How does a binder grip a surface where greasy side chains lie among histidines and charged groups? Covering hydrocarbon releases water, but any polar group buried along with it needs a new partner. That is the problem posed by this site on the PTS glucose transporter subunit IIA from Enterococcus.

The target sequence is: MIVLDGIFLYLKEGIKVFFYKKNKINLYNPVDGNVKFIDESTDPVFAQKLLGDGFIVEPQKGSIYSPVNGRVTTIFPTKHAIGLTTSNGDELLLHMGINTVEMKGDGFEIFTKENELVTQDTLLAEIDINKIKERGYSSEIIVVITKNEKDFVVLNNIGILPHSKEIGSLSNGM

The starting binder, a nanobody, is: EVQLVESGGGLVQAGGSLRLSCVASGIDVRLYQLAWYRQPPGNERDWVATIFGPFTFYADSVKGRFTVSRDNAKNTLYLQMNSLEPEDTATYYCWDHDHKIWGQGTLVTVSS

The predicted pose of the binder on its target:
Amino acid sequence: MIVLDGIFLYLKEGIKVFFYKKNKINLYNPVDGNVKFIDESTDPVFAQKLLGDGFIVEPQKGSIYSPVNGRVTTIFPTKHAIGLTTSNGDELLLHMGINTVEMKGDGFEIFTKENELVTQDTLLAEIDINKIKERGYSSEIIVVITKNEKDFVVLNNIGILPHSKEIGSLSNGM
Amino acid sequence: EVQLVESGGGLVQAGGSLRLSCVASGIDVRLYQLAWYRQPPGNERDWVATIFGPFTFYADSVKGRFTVSRDNAKNTLYLQMNSLEPEDTATYYCWDHDHKIWGQGTLVTVSS
Repeated sequence: MIVLDGIFLYLKEGIKVFFYKKNKINLYNPVDGNVKFIDESTDPVFAQKLLGDGFIVEPQKGSIYSPVNGRVTTIFPTKHAIGLTTSNGDELLLHMGINTVEMKGDGFEIFTKENELVTQDTLLAEIDINKIKERGYSSEIIVVITKNEKDFVVLNNIGILPHSKEIGSLSNGM
Repeated sequence: EVQLVESGGGLVQAGGSLRLSCVASGIDVRLYQLAWYRQPPGNERDWVATIFGPFTFYADSVKGRFTVSRDNAKNTLYLQMNSLEPEDTATYYCWDHDHKIWGQGTLVTVSS
């Protein structure tokens, strides 16, 4: 059985109708900063979308909010990354900085927990941008969609934007 | 100090299966972006699969046939390769993206 997000299908055989009401999944700016396209990431793995489509933000402040309405699924032990899901079952990775796993949690404070319901107004983390840069790392915030072969990110707003502002949505590439 | 050592390569008939291992030292495999790449004879290295925390990612050419996993107790990354095709013939490399370290590679030959 194929599950198609937001698409209603029916089968002629047996007069069966499979309804999956598509919830529009909005994307929100997680941090005050400069919202850019994912291919502008300085990490080639993210820029080439090997881990999925997404977007980045060059942060101006360190308060990190949820980029979606959904649920926290994973908090990495090193606190530099958080996994999220949406009501449609989309999986996202919020990655704070590049190579920041090596900070071993220094400069990161987490304010959420696994299985917590979150919205665009929910503070997830505080990051110390100055410490990240002093240690020689990029503070770039990366959001990627890690589950779904055909989903992609549509950005309607880019540039310098406040946190929690709606900046786009997930789209199904059917 | 970081080392990655691949093993498990060999000769296999088309349609067969093989499991590659990558034993890591100097890192905890749970924490880092770890990947398999392969280099077919006479070609560039191609990305195959990545594991990062609970997330796994696959190149289109191997989806549904290959599975990346790890055994945290053994500090080992695996690549389970099923339904092998002659086009899968390559030297397979383990890669630590965060430390930019390659393993030495293990040769897989798929005969038709």

Residues are numbered sequentially along each chain, not by an antibody scheme. Every verdict on binding comes from scoring the interface of a predicted structure, and nothing is measured. Each mutant is made from the best design so far, the template, and compared with it.

What happens when Q33L in the binder's CDR1 loop is paired with H99N in CDR3? The modelled interface improves, and this mutant becomes the template. Gln33 only grazes the target's Val45, Phe46, Leu51 and His95, and Leu33 lies just as lightly against Phe46 and Leu51. The binder's Asn99 hydrogen-bonds to target Glu102, which His99 merely brushes. Elsewhere, binder Phe52 gains target His80 and Ala81, while binder Leu31 loses target Thr78 and binder Phe55 loses target Phe76. Leucine plausibly suits its oily surroundings and the amide its acidic neighbour, but neither can be credited alone.

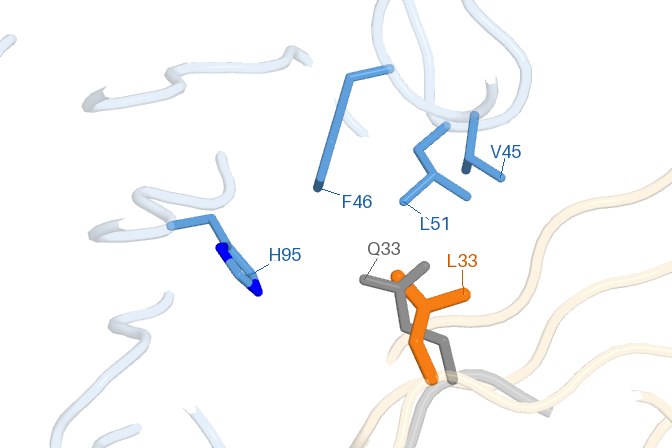
Q33L is shown with the old side chain in gray, the new one in orange, and target Val45, Phe46, Leu51 and His95 in blue. Dashes in these pictures mark polar contacts in a single prediction; the text counts only contacts that most of the models share.

How do two new aromatic rings fare, G53Y in CDR2 and D98F in CDR3? The mutant is far inferior by the score. In the template, Gly53 skims target Phe76 and Asp98 rests on target Val101. The mutant cannot be placed reliably on the target, so there are no new contacts to show which replacement is responsible.

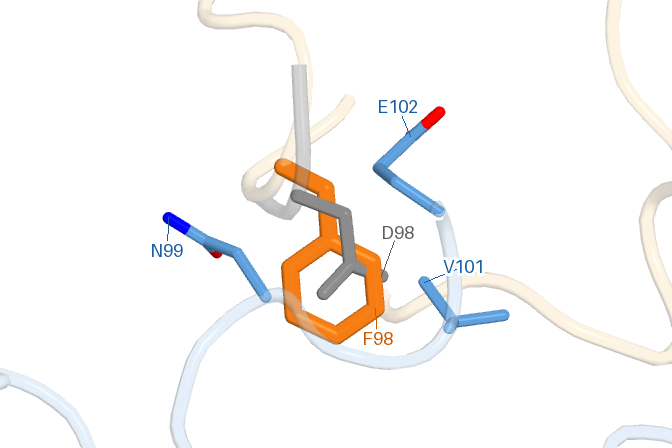
D98F is shown near target Asn99, Val101 and Glu102.

What about Y32W in CDR1 together with G53M? Predicted affinity decreases sharply, and no dependable bound arrangement emerges. The template's Tyr32 lies against target Val101 and Glu102 and hydrogen-bonds to the latter. Tryptophan lacks its hydroxyl, and methionine may crowd the space glycine leaves beside target Phe76. Either could contribute.

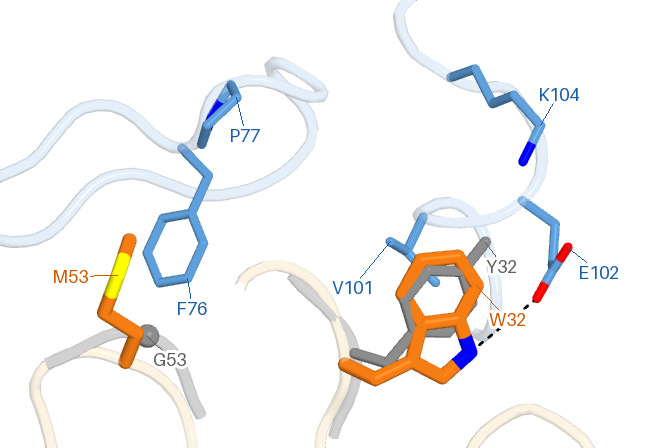
Y32W and G53M appear with target Phe76, Pro77, Val101, Glu102 and Lys104.

What does exchanging one ring for another do in CDR3, with H97Y? It is predicted to diminish binding greatly. The binder's His97 hydrogen-bonds to target Asp43 and nestles against it and Val45, whereas the tyrosine mutant finds no convincing fit. The longer side chain may be unable to place its polar tip in the same space.

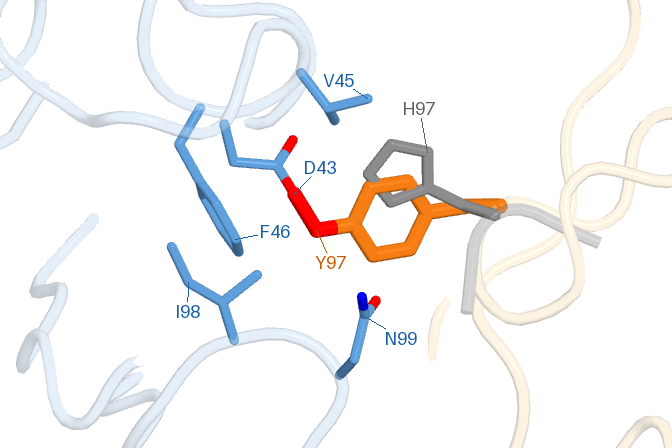
H97Y is drawn beside target Asp43, Val45 and Phe46.

And if the acid in that loop becomes an indole, D98W? The modelled interface deteriorates badly. Where Asp98 meets target Val101, Trp98 reaches target His95 and Asn99 as well, and binder Phe55 regains target Phe76. However, binder Phe52 leaves target His80, and the binder's Asn99 loses its hydrogen bond to target Glu102. The added surface apparently does not repay the disturbance around it.

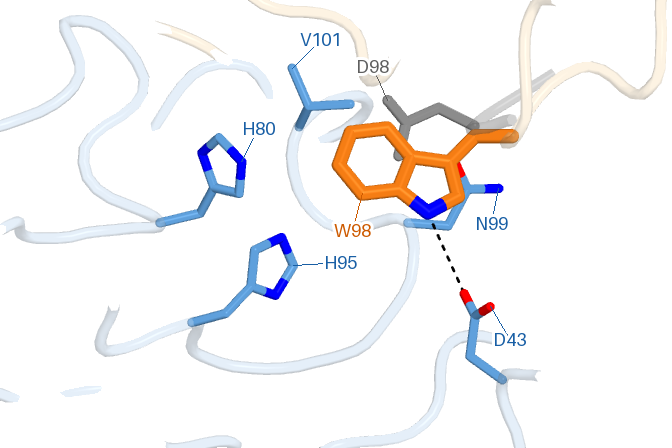
D98W is shown among target His80, His95, Asn99 and Val101.

What follows from putting a charge into CDR2 with F52D? Predicted affinity decreases steeply. The template's Phe52 sits among target Phe76, His80, Ala81, Leu93 and His95; with aspartate, the binder's placement becomes uncertain. A short carboxylate probably cannot fill this largely hydrophobic space, and it is costly to strip of water.

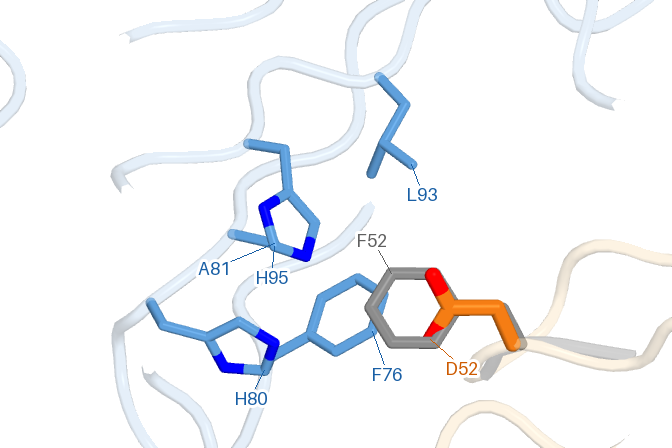
F52D appears with target Phe76, His80, Ala81, Leu93 and His95.

Two residues along, what does P54A do? This mutant is much inferior by the score. The binder's Pro54 presses on target Thr74 and Phe76, while alanine keeps no lasting contact. Proline may supply both a packing surface and a backbone restraint that shapes CDR2.

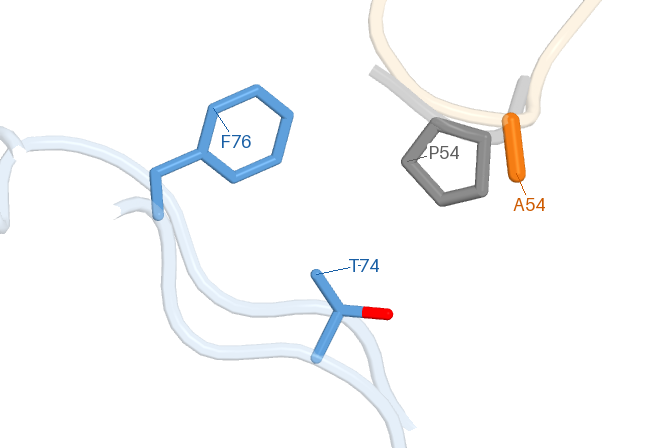
P54A is drawn next to target Thr74 and Phe76.

Back in CDR1, how does L31Y compare? Predicted affinity is essentially unchanged, and the template keeps leucine. Leu31 touches target Pro77, and tyrosine extends to Phe76 and Thr78 too. Binder Leu33 also meets target Val45, and framework Lys63 meets target Glu149. These contacts do not explain why no gain follows.

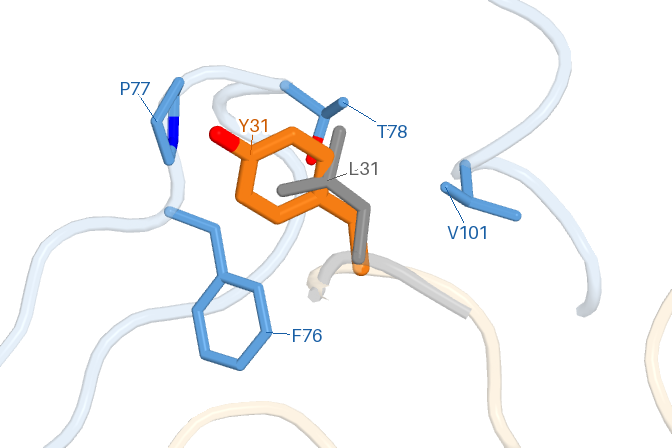
L31Y is shown with target Phe76, Pro77, Thr78 and Val101.

What if neighbouring CDR1 residues change together, as L31I and Y32L? The pair is predicted to diminish binding substantially. Ile31 retains target Pro77 and adds Val101, but Leu32 holds only Val101, giving up tyrosine's packing and hydrogen bond with target Glu102. The binder's Asn99 also lets go of Glu102. Leaving that carboxylate without these partners is a likely cost, though the replacements are not tested separately.

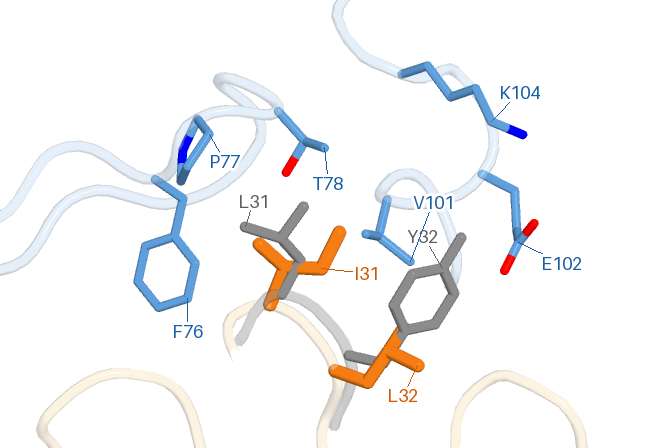
L31I and Y32L appear near target Pro77, Val101, Glu102 and Lys104.

What is the effect of adding a hydroxyl in CDR2, through F52Y? The score stays about level, so phenylalanine remains. Tyr52 preserves the packing with target Phe76, Leu93 and His95, and trades that with His80 and Ala81 for hydrogen bonds to His80 and His95. The bond from binder Asn99 to target Glu102 disappears. Set beside the aspartate result, this suggests that the aromatic ring is what matters here.

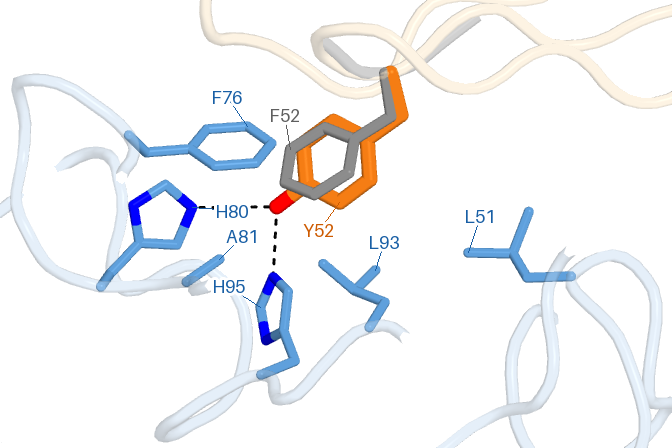
F52Y is drawn among target Phe76, His80, Ala81, Leu93 and His95.

What happens when a CDR3 side chain is removed, as in D98G? The modelled interface deteriorates severely. Glycine gives up aspartate's contact with target Val101 and scarcely reaches target Asn99. As with tryptophan, binder Phe52 parts from target His80 and binder Asn99 loses its bond to target Glu102. Since large and small replacements share these losses, Asp98 may help to position the loop.

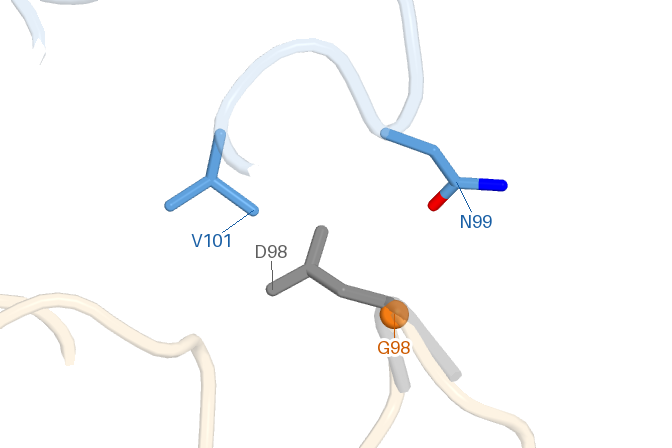
D98G is shown beside target Asn99 and Val101.

How does the same loop respond to H97P? Predicted affinity decreases by a wide margin, and the model settles on no trustworthy complex. Proline cannot donate a hydrogen bond as His97 can to target Asp43, and its constrained backbone may also pull the loop away from target Val45.

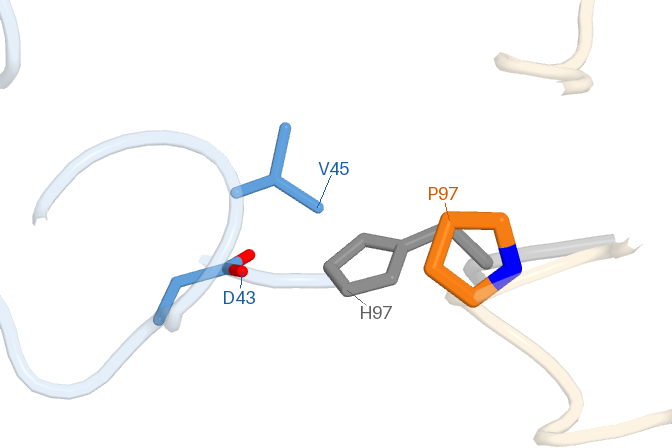
H97P appears with target Asp43 and Val45.

And an amide at that position, H97N? This mutant is superior by the score and becomes the template. Asn97 keeps histidine's hydrogen bond to target Asp43 and its contact with Val45, but no longer presses against Asp43. Binder Lys100 now forms a salt bridge with that aspartate, and binder Leu33 settles on Val45. A compact donor seems to satisfy the acid while leaving room for lysine to approach.

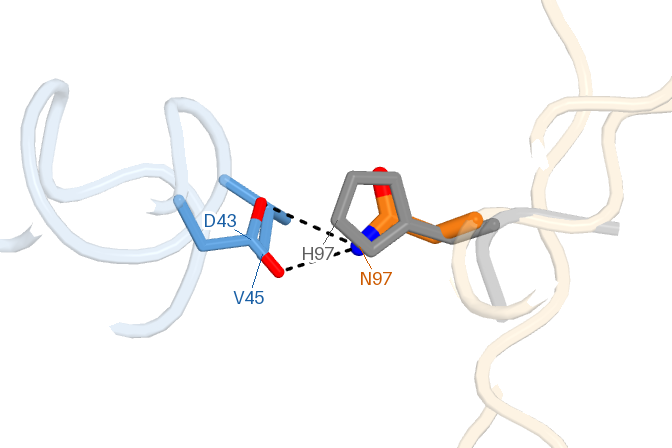
H97N is drawn with target Asp43 and Val45.

What comes of enlarging a CDR2 ring with F57W? It is predicted to boost binding, and the template takes it on. Trp57 retains phenylalanine's contacts with target Leu51 and Thr146, adds Leu93, and hydrogen-bonds to the Leu51 backbone. Binder Leu33 closes on target Phe46 and Leu51, and a backbone hydrogen bond links binder Asp98 to target Asn99. Indole probably suits this spot because it combines a broad face with an NH donor.

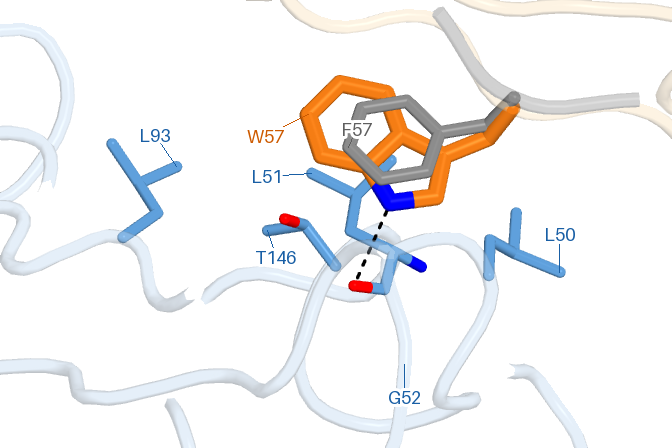
F57W is shown near target Leu50, Leu51, Gly52, Leu93 and Thr146.

What does the nearby replacement F55G bring? The mutant is markedly inferior by the score. Phe55 lies on target Leu93 and Thr146, whereas glycine makes no persistent contact. Binder Trp57 gains a hydrogen bond to the Thr146 backbone, but the one between binder Asp98 and target Asn99 is lost. Reduced hydrophobic cover and a looser CDR2 are both plausible causes.

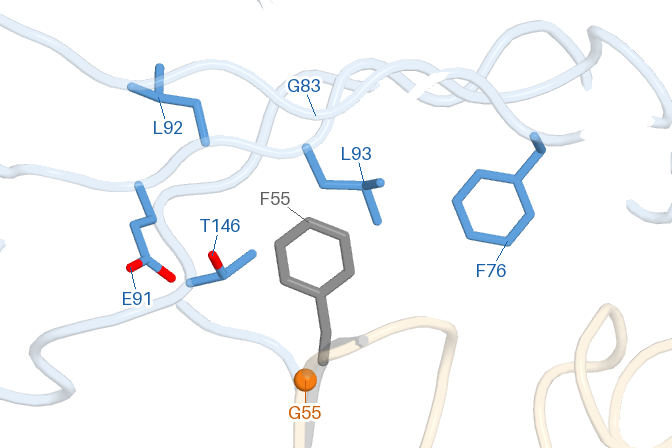
F55G appears with target Phe76, Gly83, Leu93 and Thr146.

The best design overall carries Q33L, F57W, H97N and H99N, and is far superior to the start by the score, with a confidently predicted interface.

Its sequence is: EVQLVESGGGLVQAGGSLRLSCVASGIDVRLYLLAWYRQPPGNERDWVATIFGPFTWYADSVKGRFTVSRDNAKNTLYLQMNSLEPEDTATYYCWDNDNKIWGQGTLVTVSS

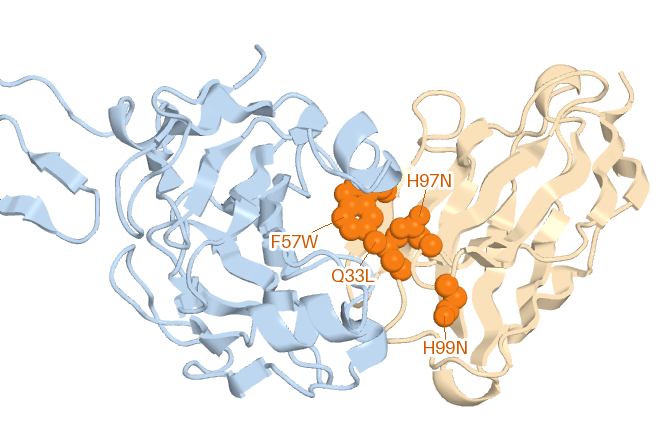
The final complex is shown with the target in pale blue, the binder in pale orange, and side chains that differ from the start as orange spheres.

So what does this target want from a binder? The predictions favour a ring-rich CDR2 over the target's Leu51, Phe76, Leu93 and Thr146: phenylalanine or tyrosine at binder position 52, proline at 54, phenylalanine at 55 and tryptophan at 57. In CDR1, Leu33 covers target Val45, Phe46 and Leu51, while position 31 accepts leucine or tyrosine.

For the target's acids, the predictions favour well-placed polar partners. Binder Asn97 and Lys100 serve Asp43, binder Tyr32 and Asn99 serve Glu102, and framework Lys63 pairs with Glu149. Binder Asp98 is best retained, as is Gly53, although that glycine is only ever replaced alongside another residue. The models argue against stripping rings from CDR2, putting tyrosine or proline at binder position 97, and gaining extra contact at the expense of hydrogen bonds to target Glu102.